# Nanobody edits at the surface of a putative 3-methyladenine DNA glycosylase

The target is a putative 3-methyladenine DNA glycosylase from the TACK group.

Target sequence: MERLLSKRFFERDPAVVAEELLGKVIIRNLEGSILKGMIVETEAYYGAEDPASRARRGKLPHNRLMWEDPGTVFVYVVHGNNLFNVVTMPRGIPSAVLIRAVRPLEGIDTMMRNRKVKDLRNLANGPGKLCEALGITRDLNGLKVYDPKSPLRIVDSGITGLEVARSHRIGVREDLETPLRFYVRGSEFVCRNTPSRHKSLL

Starting nanobody, numbered sequentially along the chain: EVQLVESGGGLVQAGGSLRLSCVASGIDISKYILAWYRQPPGNERDWVATILRSSTYYADSVKGRFTVSRDNAKNTLYLQMNSLEPEDTATYYCWDLANKIWGQGTLVTVSS

Here is the predicted structure of the unmutated complex.
């Protein structure tokens, strides 16, 4: 019952995509091992007028993928951690959704080996952690998450009934008035111990 | 209390134009991300356009035909709709992402 999300799903406002990605499932084919995690936390990023965006200073070699087709994998590294983003909006408009946490669903033994931890709730409850657990690195840059042949895909598996909460983004120096972090309310799999200045909108 | 009030809808022939307005109260629209959505009869709401300060973003189905803008002095968001097609028939809503507030909507009917 897994259905690939289409290019058109990602060809929309990053805030809409970020919220609607909650409950969708990442499928990672890592050297023949199938790993799956349900997205439980995301953040939306715009371009030049978003002070927290990697695109805020314009197109540069390290952020140029943000201008690519919607659904493009864009991974960058901060302090040794890979951060997995999916490009949104039509080609030529810089924007993306950062995947910040997933609930592990399948391939958990492999994730535990990748992370060298045994606690299910600590496998992928942070943007760097999920990339380590799922083996997501910059080598995947430029792939499309809607391509059925891609080793990194995002699907709709029919999960419904999730309560969405919103807050301001985590770990940014300067943020917009609009809260652009989305997460599954009450999930024990959302990122923990992050600095927070959020207000829930609910 | 935050309120958004849309106006400017009506009946127009294909190829025609309309300008929708969304007057905001209780917020300073210059500081917030605002959007237009539309709900065709019997369907879910679809994203149309977003404005962040001076940057504008459009769904491919309306790009080149619709223009979103705002007048900060009047605290008003606009949607200029040109080259209208019957498929544009919908109730149009403005949306404040931060407060999760919808307006009441304004109906646009495009006849062939």
């Amino acid at each position: 019952m897994e259905r690939l999300l289409s290019k058109r799903f990602f060809e929309r406002d990053p805030a809409v995509v970020a919220e609607e990605l909650l409950g969708k499932v990442i499928i990672r084919n890592l050297e023949g091992s199938i790993l799956k995690g349900m997205i439980v936390e995301t953040e939306a990023y715009y371009g030049a007028e978003d002070p927290a965006s990697r695109a805020r200073r314009g197109k540069l070699p390290h952020n140029r993928l943000m201008w690519e087709d919607p659904g493009t994998v864009f991974v960058y590294v901060v302090h040794g951690n890979n951060l997995f983003n999916v490009v949104t909006m039509p080609r030529g408009i810089p924007s993306a959704v950062l995947i910040r946490a997933v609930r592990p669903l399948e391939g958990i033994d492999t994730m535990m080996r990748n992370r060298k931890v045994k606690d299910l709730r600590n496998l992928a409850n942070g943007p760097g952690k999920l990339c380590e657990a799922l083996g997501i690195t910059r080598d995947l840059n430029g792939l499309k998450v809607y391509d059925p042949k891609s080793p990194l895909r995002i699907v709709d598996s029919g999960i419904t009934g999730l309560e969405v909460a919103r807050s301001h983004r985590i770990g940014v120096r300067e943020d917009l008035e609009t809260p652009l972090r989305f997460y599954v309310r009450g999930s024990e799999f959302v990122c923990r111990n992050t600095p927070s200045r959020h207000k829930s909108l609910l | 209390e935050v309120q958004l009030v849309e106006s400017g809808g009506g009946l127009v022939q294909a190829g025609g134009s309309l300008r929708l307005s969304c007057v905001a109260s209780g917020i300073d629209i210059s500081k917030y991300i605002l959007a237009w959505y539309r709900q065709p009869p019997g369907n879910e709401r679809d994203w149309v356009a977003t404005i962040l300060r001076s940057s504008t973003y459009y769904a491919d189905s309306v790009k080149g035909r619709f223009t979103v803008s705002r007048d900060n002095a009047k605290n008003t968001l606009y949607l200029q709709m040109n080259s209208l097609e019957p498929e544009d028939t919908a109730t149009y809503y403005c949306w404040d992402l931060a407060n999760k507030i919808w307006g009441q909507g304004t109906l646009v009917t495009v006849s062939s």

Nothing here was tested at the bench, and all structures and effects on binding are a model's predictions.

## Contacts across the three CDRs

The first mutant, N99->H in the binder's CDR3, is predicted to improve binding. N99 has no consistent partner on the target, whereas histidine just reaches the target's R166. The larger ring may add a little contact surface, although so faint a touch explains little. H99 is carried into the baseline, the best design so far, against which each new mutant is compared.

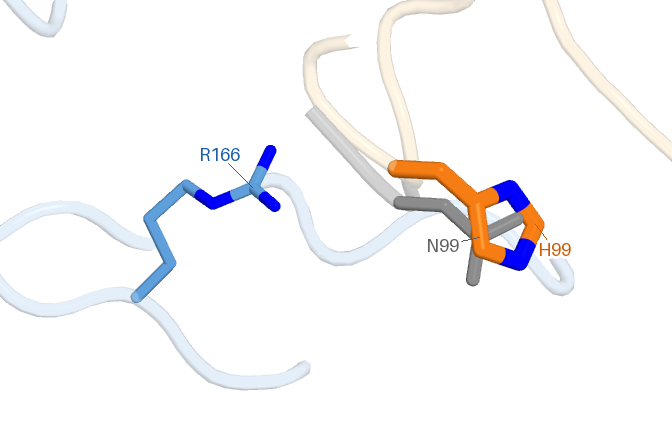
N99->H beside the target's R166, with the old side chain in gray, the new one in orange and target residues in blue. Each close-up shows one of several predicted models, with close polar atoms joined by dashes; the description keeps to bonds found in a majority of the models.

With Y32->L in CDR1, predicted affinity decreases. Tyrosine rests against the target's E177, while leucine gives up that contact and only grazes neighboring T178. The broad aromatic ring probably covers this part of the loop better than a shorter, branched chain can, and Y32 is retained.

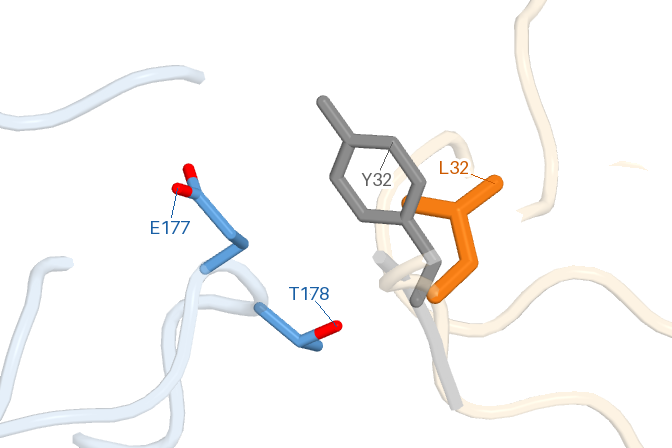
Y32->L with the target's E177 and T178.

The CDR2 edit R53->K ranks higher and joins the baseline. Arginine lies against the target's E49 and forms a hydrogen bond with its backbone; lysine keeps the packing and the positive charge but lacks the bond. That bond is apparently dispensable, though the contacts do not show why lysine is preferred.

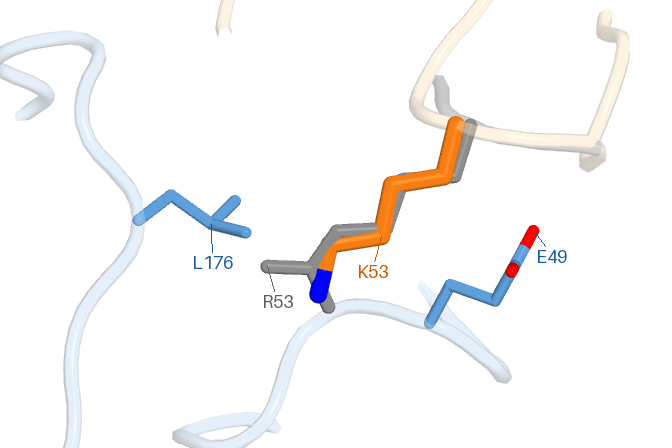
R53->K with the target's E49 and L176.

One position earlier, L52->N is predicted to impair binding. Leucine sits among the target's Y46, E49 and L176. Asparagine exchanges this packing for a hydrogen bond to the E49 backbone, and the binder's Y57 gains one to the backbone of target A48. The new polar contacts seem a poor return for the lost hydrophobic surface, so leucine stays.

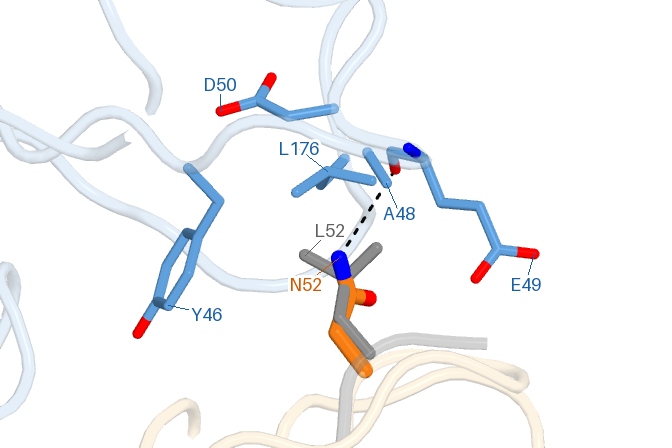
L52->N among the target's Y46, A48, E49, D50 and L176.

## The edge of the target's 176–180 loop

The K31->Y mutant, in CDR1, is less likely to bind, by the model, and is set aside. Both side chains lie against the target's E177, so the contact itself does not explain the difference. One plausible cause is the removal of a positive charge from beside an acidic residue.

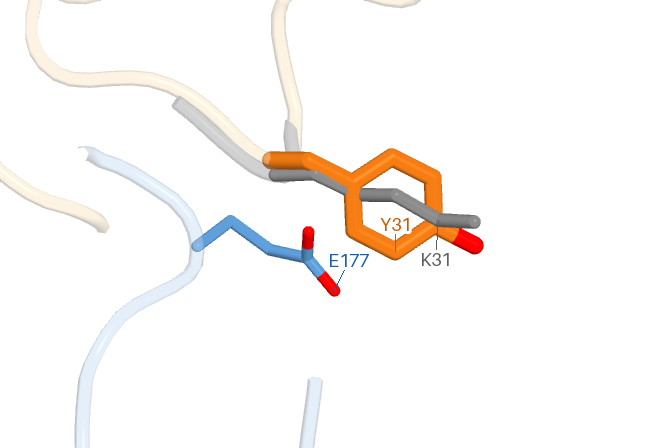
K31->Y next to the target's E177.

In CDR3, A98->I ranks lower than the baseline and is not kept. Alanine touches the target's T178 while its backbone forms a hydrogen bond with target R166. Isoleucine extends to P179, but the bond disappears, as does the contact between the binder's L97 and T178. A bulky, β-branched residue may push this stretch of CDR3 out of position.

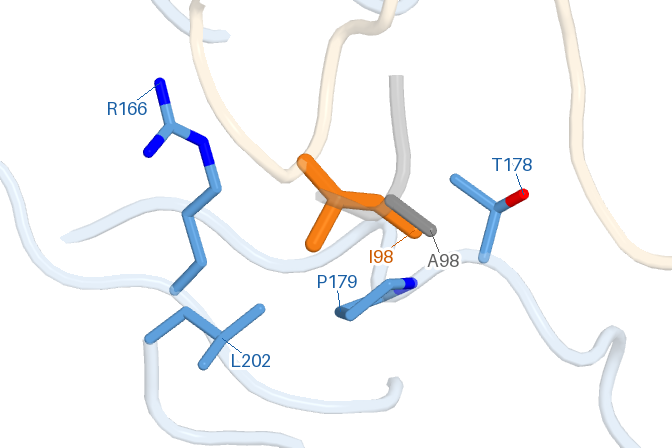
A98->I with the target's R166, T178, P179 and L202.

## CDR2 along the target's 46–50 loop

Predicted affinity increases with S55->A, which becomes part of the baseline. Serine forms hydrogen bonds with the target's E49 through both its hydroxyl and its backbone. Alanine keeps the backbone bond and nestles against target A48 and E49.

The neighbors adjust as well. The binder's K53 trades its packing against E49 for a backbone hydrogen bond to it, Y57 bonds to the A48 backbone, and L52 leaves target L176. A small methyl group appears to let the two loops settle together, which may be worth more than the hydroxyl's bond.

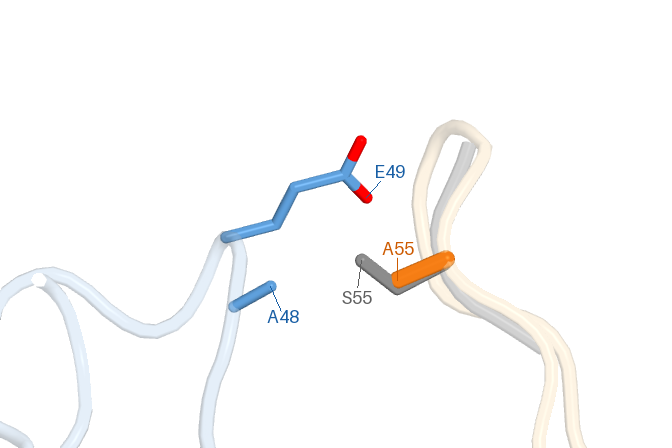
S55->A against the target's A48 and E49.

The Y57->I mutant is predicted to bind worse, and tyrosine remains. Y57 spans the target's Y46, M89 and I93 and makes hydrogen bonds to the backbone of G47 and A48, whereas isoleucine reaches only I93. The binder's W47 also moves from target R12 and D13 toward I93, and T50 loses its bond to D13. Tyrosine's combination of a wide ring and a polar tip probably steadies this whole side of the interface.

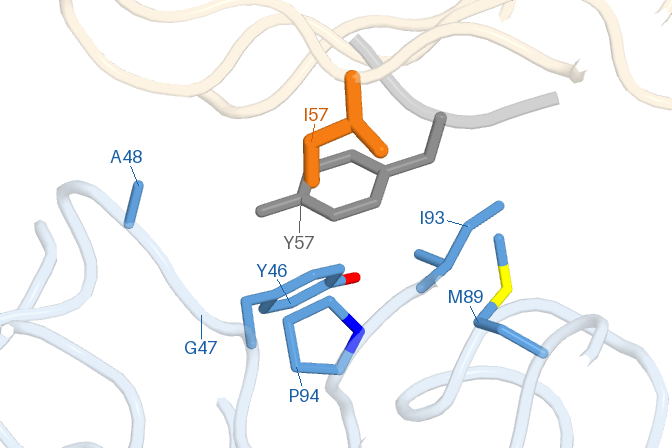
Y57->I with the target's Y46, G47, A48, M89, I93 and P94.

## CDR1 and CDR3 around the target's E177 and T178

K31->R leaves predicted binding essentially unchanged. In the current baseline lysine only brushes the target's E177, while arginine lies against it and forms a salt bridge. The ion pair may add little because it must compete with water. Taken with the tyrosine mutant, this suggests that either basic residue serves here, and K31 is kept.

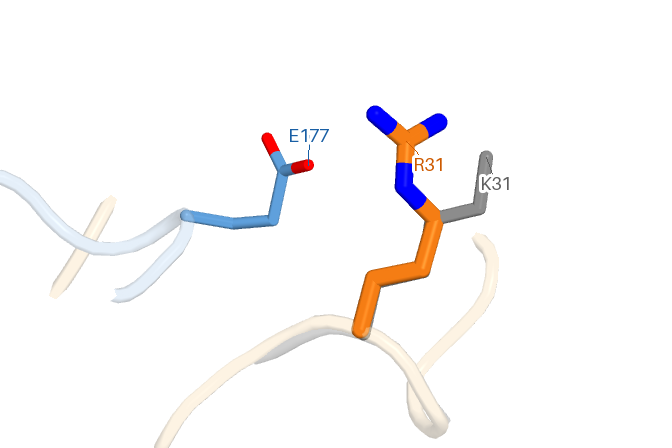
K31->R next to the target's E177.

The CDR1 edit I33->F is predicted to impair binding severely and is discarded. Isoleucine fits among the target's Y46, T178 and L180, with its backbone hydrogen-bonded to T178. With phenylalanine the model cannot place the binder reliably, so no new contacts can be described. The ring is probably the wrong size and shape for this recess.

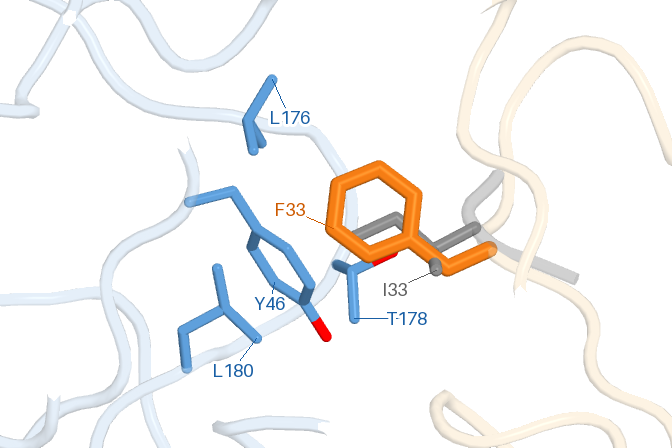
I33->F with the target's Y46, L176, T178 and L180.

A98->Y also ranks lower, so alanine stays. Tyrosine preserves the backbone bond to the target's R166 and the contact with T178, and adds E177 and P179. Loss of the R166 bond therefore cannot explain both mutants at this position. What isoleucine and tyrosine share is bulk, which suggests that a small residue suits the site, although the contacts reveal no clash.

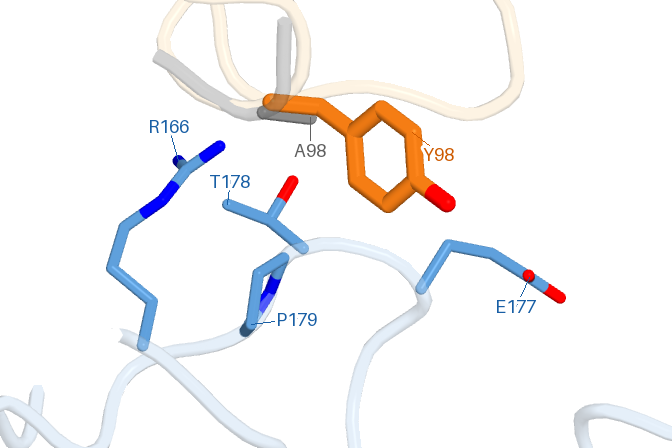
A98->Y with the target's R166, E177, T178 and P179.

## Contacts surrounding the target's Y46

With T50->K in CDR2, predicted affinity decreases sharply, and the edit is dropped. Threonine makes a hydrogen bond to the target's D13; lysine forms a salt bridge with it and leans on target Y46. Meanwhile the binder's I33 loses its bond to T178 and its contact with L180, and W47 parts from target R12. New contacts from the binder's L52 to L176 and K53 to E49 do not compensate. The long side chain seems to disturb the central fit despite its complementary charge.

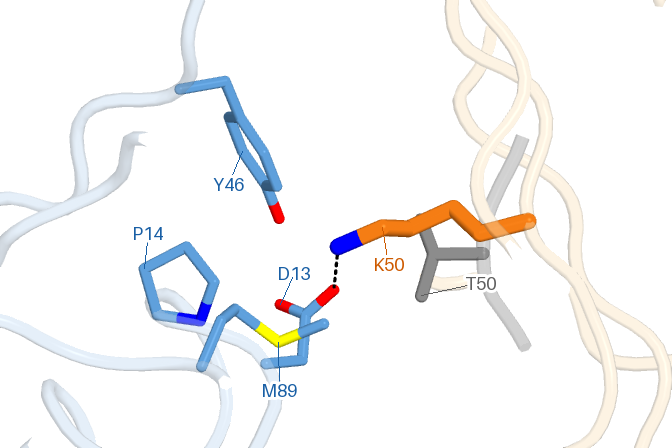
T50->K with the target's D13, P14, Y46 and M89.

The A55->N mutant is far less likely to bind, by the model, and is not adopted. Asparagine retains alanine's contacts with the target's A48 and E49 and adds a hydrogen bond to the A48 backbone. However, the binder's Y57 loses its bonds to target G47 and A48, K53 reverts from a backbone bond with E49 to simple packing, and L52 returns to target L176. This largely undoes the rearrangement seen with alanine. The order of alanine, then serine, then asparagine suggests a need for a small, nonpolar side chain.

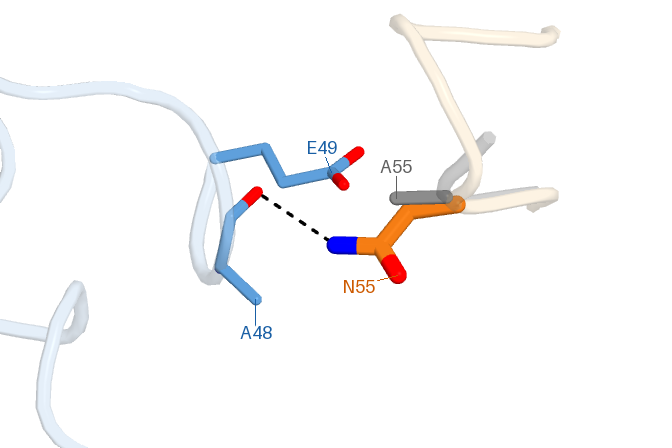
A55->N against the target's A48 and E49.

Even the conservative I33->L is predicted to bind worse, so isoleucine is retained. Leucine keeps the contacts with the target's Y46 and T178, including the backbone bond, but no longer meets L180; nearby, the binder's L52 picks up target L176. Since the two isomers differ only in branching, this result and the phenylalanine mutant both point to a recess that selects for shape.

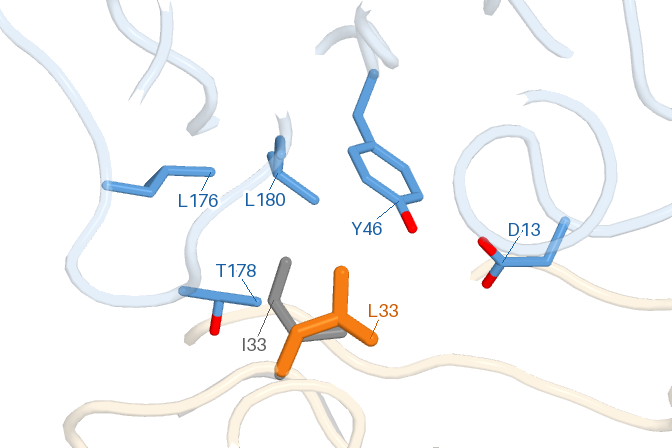
I33->L with the target's D13, Y46, L176, T178 and L180.

## CDR3 between the target's helix and R166

L97->E is predicted to improve binding and enters the baseline. Glutamate keeps leucine's contacts with the target's A15 and T178 and its backbone bond to R166, while bringing a negative charge near the acidic target residue E19. The contacts alone do not account for the gain. Attraction to the target's R166 or the binder's own K100 might offset the repulsion, but no salt bridge from E97 to the target appears.

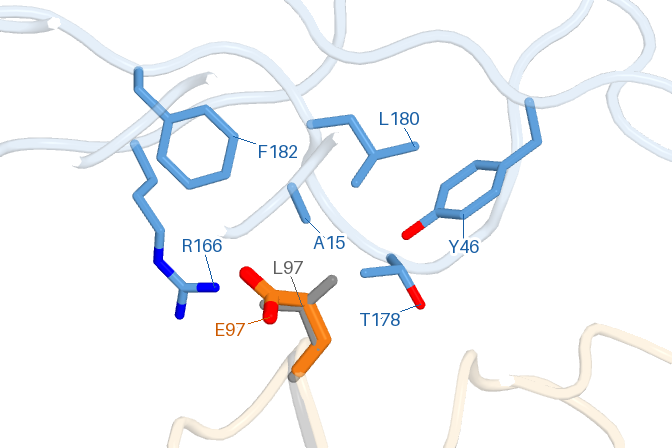
L97->E with the target's A15, Y46, R166, T178, L180 and F182.

The K100->N mutant ranks far lower, and lysine stays. K100 forms a salt bridge with the target's E19 and lies along R166, despite their shared positive charge. Asparagine keeps only the R166 contact. The binder's E97 shifts away from target A15 and E19, bonding to Y46 and approaching acidic D13, while W95 meets target V16 and L52 leaves target D50. Lysine probably both secures CDR3 to the helix and balances the neighboring glutamates.

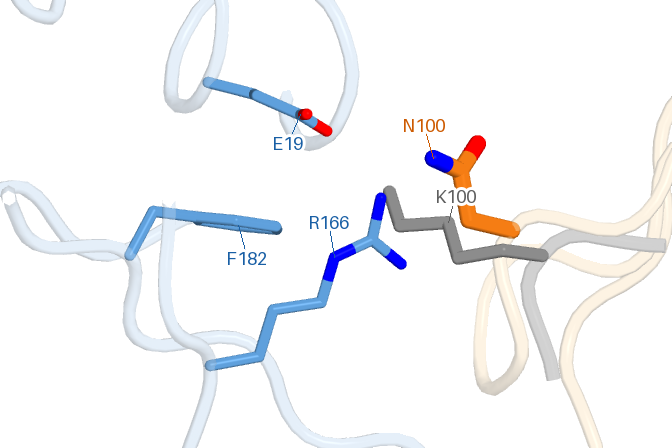
K100->N with the target's E19, R166 and F182.

## The far end of CDR2

A59->F makes no appreciable difference to predicted affinity and is not carried forward. Alanine skims the target's P90, whereas phenylalanine rests against target E11. A ring beside a charged residue at the rim presumably offers little hydrophobic benefit.

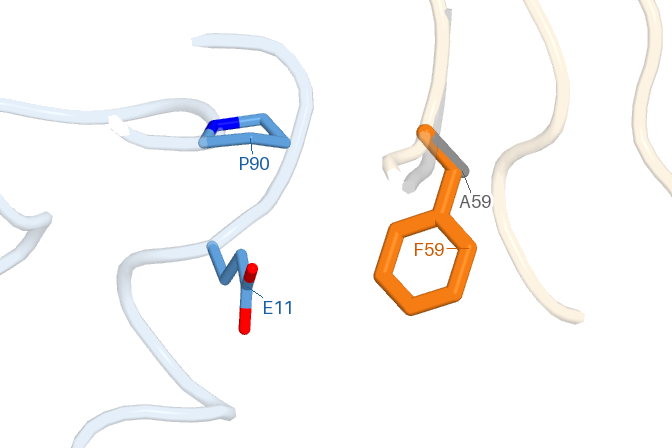
A59->F with the target's E11 and P90.

Y58->R ranks about level with the baseline, which is left as it is. Either side chain has only a glancing contact with the target's P90 and I93. Indifference to such a large change in chemistry suggests that this position contributes little to the interface.

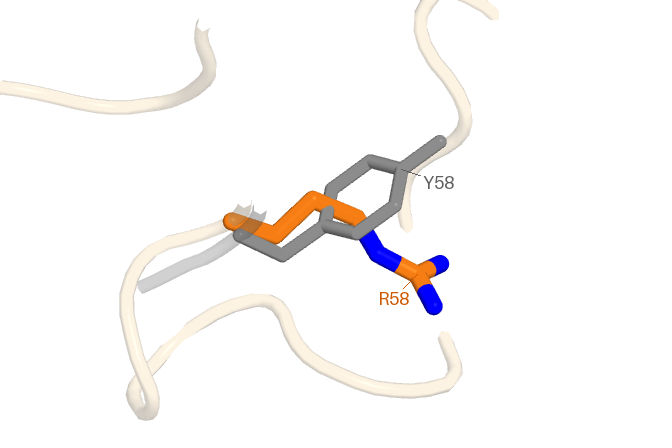
Y58->R, with no target residue near enough to be drawn.

## What the target asks of a binder

The best design overall carries R53->K/S55->A/L97->E/N99->H. It is predicted to bind far better than the starting nanobody, and its interface is modelled with confidence.

Final sequence: EVQLVESGGGLVQAGGSLRLSCVASGIDISKYILAWYRQPPGNERDWVATILKSATYYADSVKGRFTVSRDNAKNTLYLQMNSLEPEDTATYYCWDEAHKIWGQGTLVTVSS

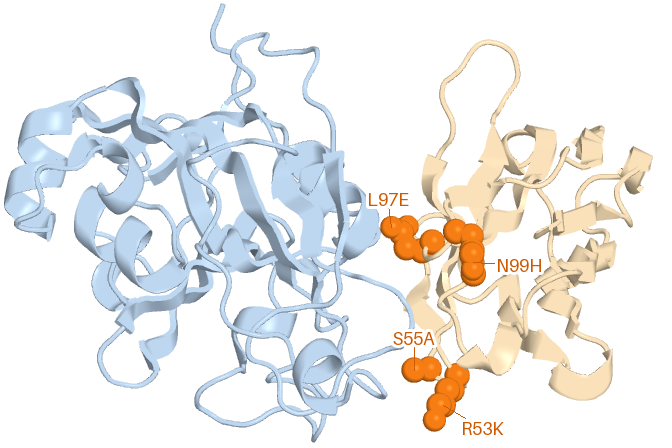
The final complex, with the target in pale blue, the binder in pale orange and the side chains that differ from the start as orange spheres.

The predictions favor a closely fitted center around the target's Y46. On the binder, this means isoleucine at 33 to reach T178 and L180, hydrophobic leucine at 52, a compact threonine at 50 to bond with D13, and tyrosine at 57 to cover M89 and I93 while bonding to the G47–A48 backbone. Alanine at 55 appears to let binder residues 53–55 line up their backbone against target E49, with lysine preferred to arginine at 53.

In CDR3, the model favors lysine at 100 opposite the target's E19, glutamate at 97 and alanine at 98 with their backbones bonded to target R166, and histidine at 99. Beside target E177, it prefers tyrosine at binder position 32 and a basic residue at 31. Positions 58 and 59 tolerate the edits tried.

The predictions argue against larger side chains at binder positions 33, 50, 55 and 98, against trading the packing of L52 or Y57 for a shorter side chain, and against removing the charge at 100. An added hydrogen bond or salt bridge is not enough on this surface: at 50 and 55, it comes with the loss of neighboring contacts and much weaker predicted binding.